# Substitutions in a nanobody against a heavy-metal-associated domain

The target was a heavy-metal-associated domain-containing protein from Promicromonospora.

Target sequence: MRTTELYVNTGTCEHCRRALFTELSAVPGVWRVRIDATSGLVTFRTLSPVDRTRVETAVTDAGFEVRAWR

Starting nanobody, numbered sequentially along the chain: QVQLVESGGGSVQAGGSLRLSCAASGQTSRILSAGWFRQAPGKEREGVAALNIVRGTTYYADSVKGRFTVSLDNAKNTVYLQMNSLKPEDTALYYCAAEVVRDYEGYYYDGDDYWGQGTQVTVSA

Co-folded model of the target and the binder:
Amino acid sequence: MRTTELYVNTGTCEHCRRALFTELSAVPGVWRVRIDATSGLVTFRTLSPVDRTRVETAVTDAGFEVRAWR
Amino acid sequence: QVQLVESGGGSVQAGGSLRLSCAASGQTSRILSAGWFRQAPGKEREGVAALNIVRGTTYYADSVKGRFTVSLDNAKNTVYLQMNSLKPEDTALYYCAAEVVRDYEGYYYDGDDYWGQGTQVTVSA
């Protein structure tokens, strides 16, 4: 499994972050999603290379913005 | 807490089929995803197939697509892996795993994974 990291906008509510967790966890092959509210760091494991577009769509569907991939 | 118990492993000749079962007990209503991983001697553990229960989406490794099917029986709290057209390269120790949802104060912690003990699958040429 590979670890993937990205940053999202900060200053969000807990309910918003729960939505982000749910949307990211539903992307096929994404596992072990973690969100650091202070830094905006999102970490997850992938079972195979994941399409960044699918991840970005999940992020925007949850009402967030991808600031950077790491 | 969630406990996972695998069964259904064994030896089979190439081209054969096996069905693995993973019975879940405990706080099963909080399971977000369940899936199957495998590890062959001298190799890293790899994801084989997974099911996200919330969205109903499935994942399959490229090496097993079209041959393996993951499914869930909610009434029995059991996840299955139907393995058809088995090949010698499918020989491995197969693990069931589940990801459980926890409280979201702050951020979600990785201690929420639960794993079975593994069941051996051996495919002869």
């Amino acid at each position: 499994m590979r670890t993937t990291e990205l940053y999202v906008n900060t200053g969000t509510c807990e309910h918003c972050r729960r939505a982000l967790f749910t949307e990211l966890s539903a992307v096929p092959g994404v596992w072990r999603v973690r969100i650091d509210a202070t830094s905006g760091l999102v970490t997850f494991r992938t079972l195979s290379p994941v399409d960044r577009t699918r991840v970005e769509t999940a992020v925007t569907d949850a009402g967030f913005e991808v600031r950077a991939w790491r | 807490q969630v406990q996972l118990v695998e069964s259904g492993g064994g030896s089979v000749q190439a081209g054969g089929s096996l069905r693995l079962s993973c019975a879940a007990s405990g706080q099963t209503s909080r399971i977000l995803s369940a899936g199957w991983f495998r590890q062959a001697p001298g190799k890293e553990r790899e994801g084989v197939a997974a099911l996200n229960i919330v969205r109903g989406t499935t994942y399959y490794a490229d090496s097993v697509k079209g041959r393996f099917t993951v499914s869930l029986d909610n009434a029995k709290n059991t996840v299955y892996l139907q393995m058809n057209s088995l090949k010698p390269e499918d020989t491995a120790l197969y693990y069931c795993a589940a990801e459980v949802v926890r409280d979201y104060e702050g951020y979600y912690y990785d201690g929420d994974d639960y794993w079975g003990q593994g069941t051996q699958v051996t495919v002869s040429a």

All structures and binding outcomes described here were computed by a predictive model, not measured.

## T to I at position 58, E to L at position 99

In the binder, T58 of CDR2 grazed target P28, while E99 of CDR3 lay against target W31 and hydrogen-bonded to the R32 backbone. Predicted affinity increased greatly, and this variant became the baseline.

I58 remained peripheral, but L99 packed against target W31 and R32, and binder A50 also reached W31. Leucine probably suited the tryptophan ring better than a carboxylate, which is costly to bury, although neither substitution was tested alone.

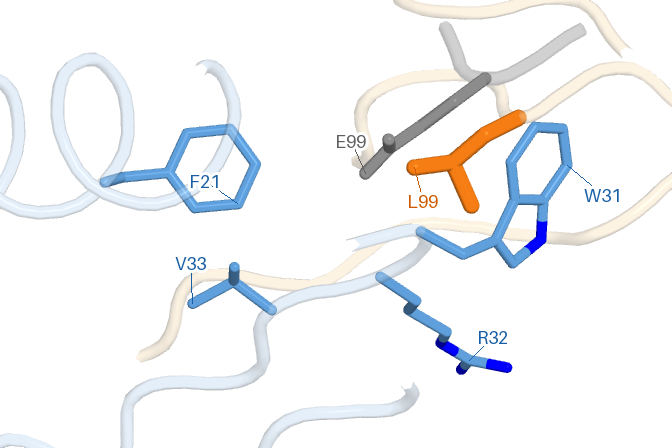
E to L at position 99, with the old side chain gray, the new one orange, and target F21, W31, R32 and V33 blue. In every panel, a dashed line is a polar contact in that particular model; the text goes by what most predictions agree on, which may be fewer bonds.

## G to S at position 111

The backbone of G111 in CDR3 hydrogen-bonded to target R32. Serine was predicted to improve binding and was carried forward.

That bond persisted, while binder L32 gained contact with target S25 and binder S33 eased off W31. These shifts did not clearly explain the gain; serine may have made the loop less flexible.

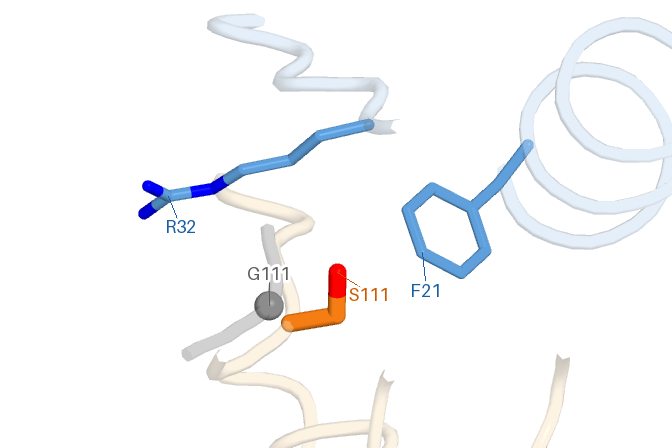
G to S at position 111, beside target F21 and R32.

## Y to D at position 59, Y to E at 104, Y to L at 109, D to I at 113

Binder Y59 covered target P28, G29, L47 and S48, and binder Y104 touched R18 and F21. Y109 sat against target R17, R18, F21 and I35, while D113 skimmed target W31 and R32. The modelled interface deteriorated severely.

No reliable pose emerged. Removing so much aromatic surface was a plausible cause, but no single substitution could be blamed.

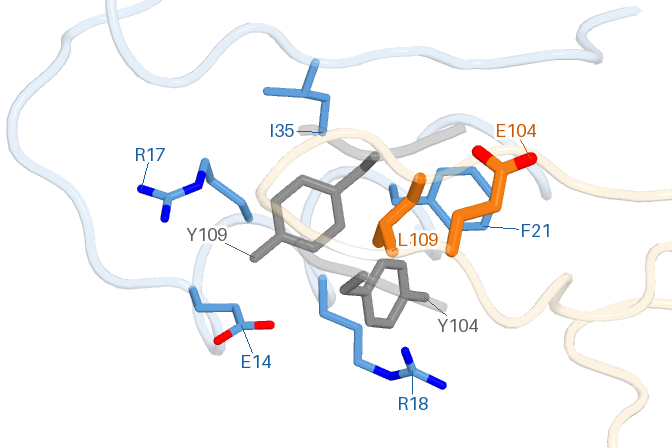
Y to L at position 109 and Y to E at position 104, near target R17, R18, F21 and I35.

## G to R at position 35, I to V at position 58

Binder G35 in CDR1 lightly touched target W31, as binder I58 did P28. The pair was predicted to be very harmful.

The nanobody could not be placed with confidence. Valine removed only a methyl group, so the likelier problem was fitting a long, charged arginine beside target W31.

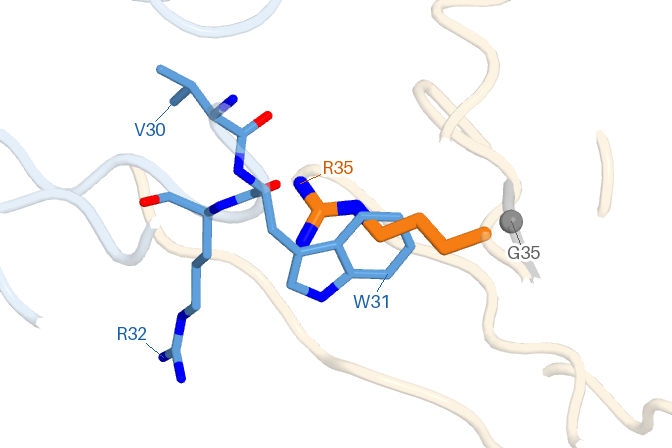
G to R at position 35, laid onto the earlier design's pose, with target V30, W31 and R32.

## Y to G at position 104, Y to L at position 108

In CDR3, Y104 rested on target R18 and F21, and Y108 on target D36. Predicted affinity decreased sharply.

G104 made no stable contact, L108 touched target R34 and D36, and binder D110 lost its salt bridge to R32. Glycine may have loosened the loop, or leucine may have supported it poorly; the effects were not separated.

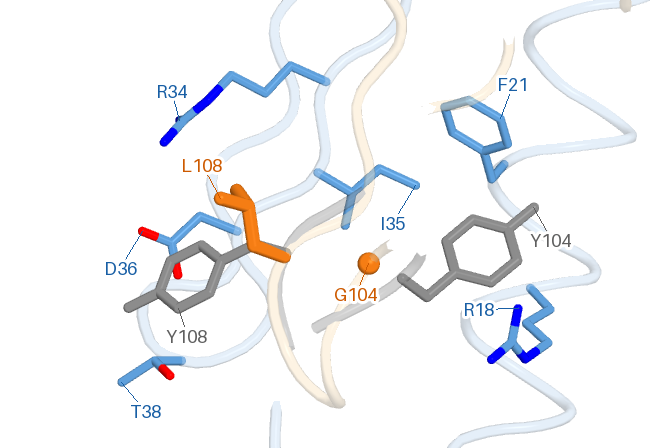
Y to L at position 108 and Y to G at position 104, with target R18, F21, R34 and D36.

## L to E at position 32, L to Y at position 99

Binder L32 in CDR1 contacted target F21 and S25, and binder L99 contacted W31 and R32. These substitutions were predicted to impair binding.

Both new residues kept those partners, and Y99 added a hydrogen bond to target S25. However, binder Y104 lost its packing against R18, as did binder Y107 against A37. The larger ring at 99 may have displaced CDR3, outweighing the new bond.

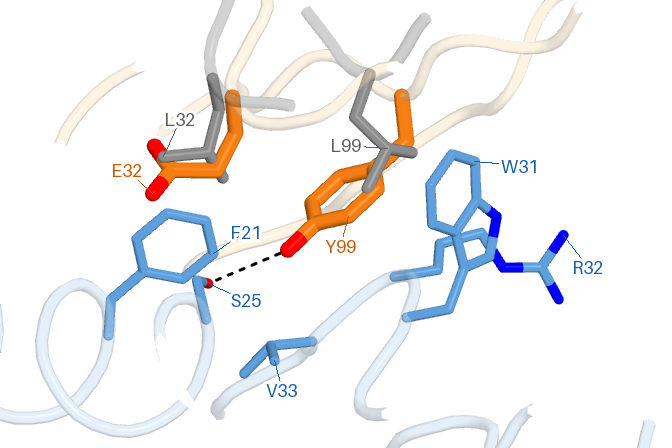
L to Y at position 99 and L to E at position 32, with target F21, S25, W31 and R32.

## S to F at position 33, Y to D at position 109

Binder S33 only brushed target S25 and W31. Binder Y109 nestled among target R17, R18, F21 and I35, hydrogen-bonding to R17. The variant was predicted to diminish binding greatly.

It had no trustworthy pose. Aspartate probably could not replace tyrosine's broad packing surface, even with arginines nearby, and phenylalanine at 33 may have added crowding.

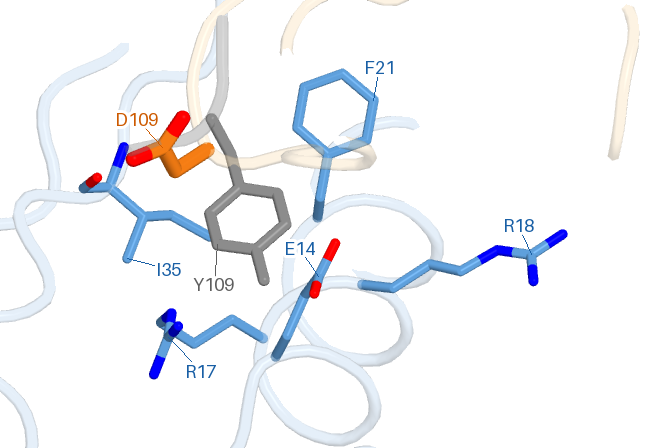
Y to D at position 109, among target E14, R17, R18, F21 and I35.

## Y to G at position 107, D to G at position 110

In CDR3, Y107 lay across target R17, A37 and T38, while D110 formed a salt bridge with target R32 and touched R34. The modelled interface deteriorated.

G107 retained only the main-chain hydrogen bond to target A37, and G110 made glancing contacts. Lost side-chain packing and a more flexible loop were both plausible costs.

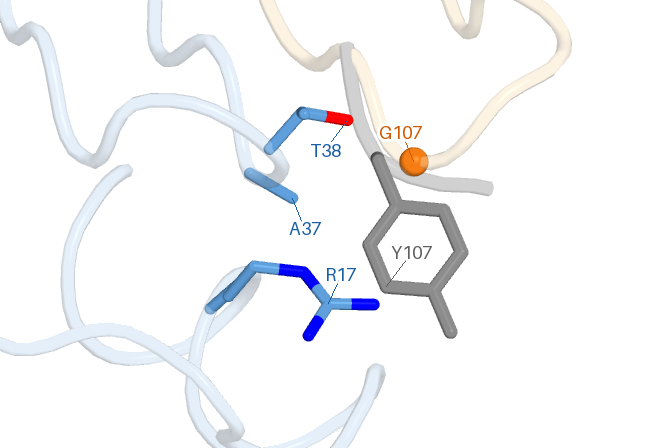
Y to G at position 107, with target R17, A37 and T38.

## Y to E at position 107

Here binder Y107, with its contacts to target R17, A37 and T38, was replaced alone. Glutamate was predicted to be harmful.

E107 kept the backbone bond and packing at target A37 but no longer covered R17 or T38, and binder G106 lost its hydrogen bond to R17. The target arginine apparently favored a ring to lie against over an opposite charge.

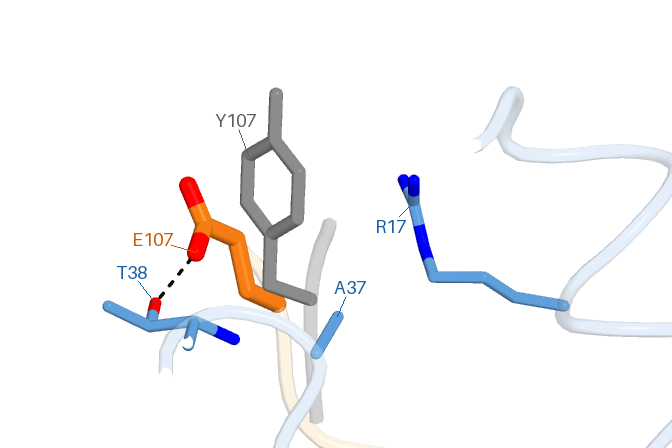
Y to E at position 107, with target R17, A37 and T38.

## I to V at position 58

Binder I58 sat at the rim, scarcely reaching target P28. Valine was predicted to be harmless but offered no clear gain, so the baseline kept isoleucine.

V58 was equally peripheral. This pointed to arginine at binder position 35 as the cause of the earlier paired loss.

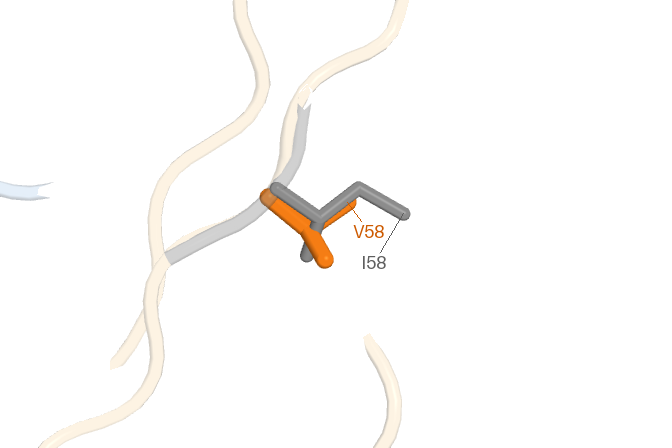
I to V at position 58, with no target residue near enough to draw.

## Y to L at position 109

Binder Y109 spanned the target's helix at R17, R18 and F21 and its strand at I35. With this substitution alone, predicted affinity decreased steeply.

Leucine kept the helix packing and the backbone bond to target I35, but lost the R17 hydrogen bond and the I35 packing. Binder Y104 and Y107 also lost contacts, suggesting that tyrosine's reach and polar tip helped seat the surrounding loop.

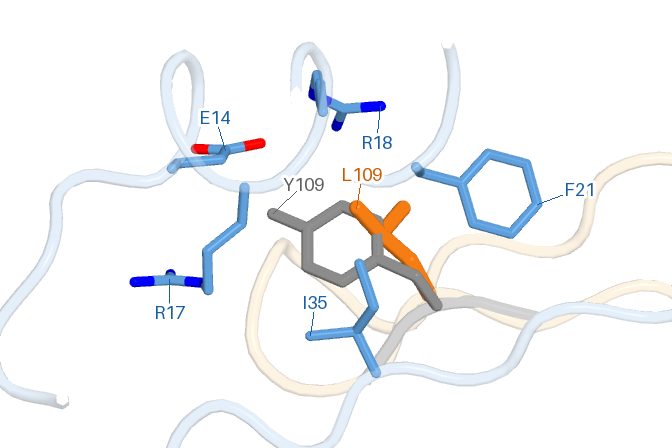
Y to L at position 109, among target E14, R17, R18, F21 and I35.

## R to K at position 55, D to E at position 113

R55 in CDR2 made a salt bridge with target E23 and touched A26, while D113 in CDR3 hardly reached target W31 and R32. The pair was predicted to boost binding and entered the baseline.

K55 preserved arginine's contacts. E113 hydrogen-bonded to target W31 and formed salt bridges with R32 and R45. Glutamate's extra methylene probably brought the charge within reach, though lysine could also have contributed.

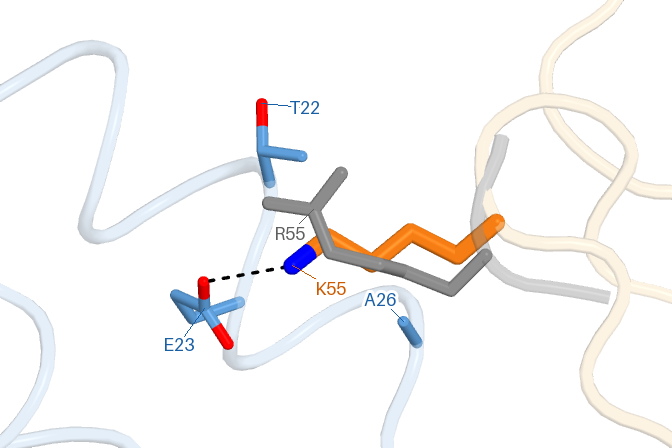
R to K at position 55, beside target T22, E23 and A26.

## Y to K at position 104, G to I at 106, Y to L at 107, E to Y at 113

Binder Y104 now contacted target E14, R17 and R18, and binder G106 grazed R17. Y107 covered target R17, A37 and T38, and E113 engaged target W31, R32 and R45. The combination was predicted to impair binding severely.

No dependable pose remained to interpret. Losing the ring at 107 and the acid at 113 may both have mattered.

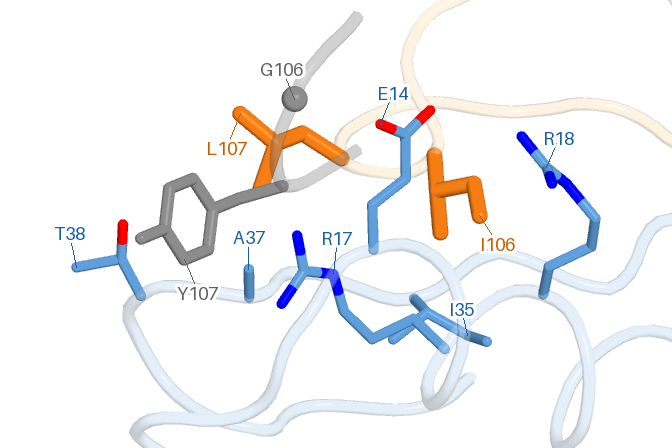
Y to L at position 107 and G to I at position 106, near target E14, R17, A37 and T38.

## E to W at position 113

Binder E113 paired with target R32 and R45 and hydrogen-bonded to W31. Tryptophan was predicted to be very harmful.

The binding pose became uncertain. A bulky, neutral ring probably fitted poorly where a smaller acid had complemented the target's arginines.

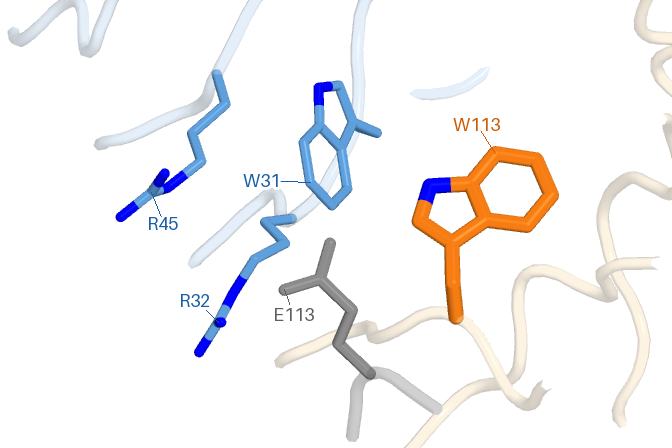
E to W at position 113, with target W31, R32 and R45.

## L to E at position 32, S to T at 33, V to W at 54, D to Y at 110

Binder L32 touched target F21 and S25, binder S33 touched W31, and binder V54 just reached T22. D110 formed salt bridges with target R32 and R34. The modelled interface improved, and all four substitutions were kept.

W54 spread over target F21, T22 and S25 as binder E32 withdrew, and T33 stayed on target W31. Y110 gave up the salt bridges but still packed against target R34. Tryptophan's coverage of the helix may have driven the gain, but it was not tested alone.

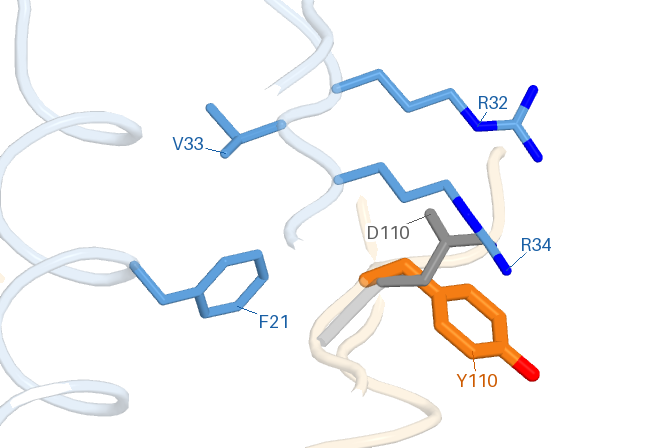
D to Y at position 110, with target F21, R32, V33 and R34.

## Y to R at position 104, E to G at position 105

Binder Y104 lay against target R18 and F21, while binder E105 sat near the similarly charged target E14. Predicted affinity was essentially unchanged, and the baseline stood.

Neither new residue held a steady contact, and binder W54 and Y109 lost some of theirs. Relief of charge repulsion may have offset these losses.

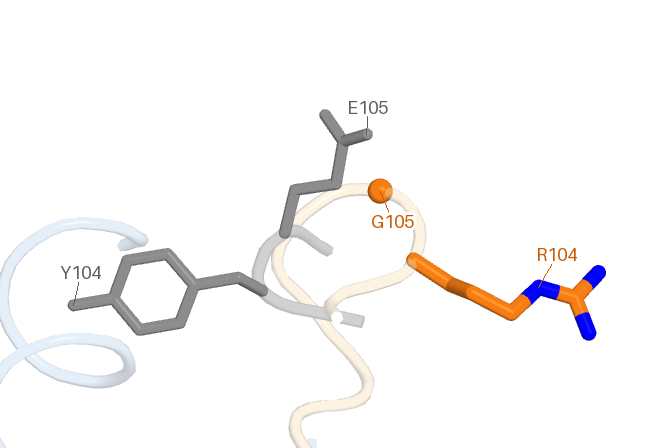
Y to R at position 104 and E to G at position 105, with the old binder laid onto the new pose and no target residue close enough to draw.

## The final design and what the target favored

The best design came from the variant that changed positions 32, 33, 54 and 110, and it also carried K55, I58, L99, S111 and E113. Its modelled interface was confident and far better than the starting one.

Final sequence: QVQLVESGGGSVQAGGSLRLSCAASGQTSRIETAGWFRQAPGKEREGVAALNIWKGTIYYADSVKGRFTVSLDNAKNTVYLQMNSLKPEDTALYYCAALVVRDYEGYYYYSDEYWGQGTQVTVSA

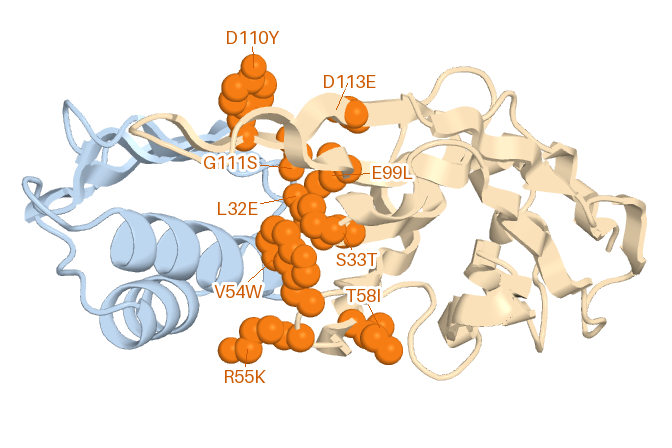
The final complex, with the target pale blue, the binder pale orange, and side chains that differ from the start as orange spheres.

The predictions favored tyrosines at binder positions 109 and 107, the first spanning target R17, R18, F21 and I35, the second covering R17, A37 and T38. They also favored an acid at 113 near target R32, and serine over glycine at 111. Leucine at 99 against target W31 and tryptophan at 54 against the helix were favored only as parts of combined changes. Binder F37 and Y59 supplied further aromatic packing around target L47, though neither was tested alone.

Position 58 tolerated valine, and the ring at 104 and the charge at 110 were dispensable in some combinations. The predictions argued against giving up the rings at 107 or 109, placing bulk at 113 or arginine at 35, and, less certainly, replacing CDR3 packing residues with glycine.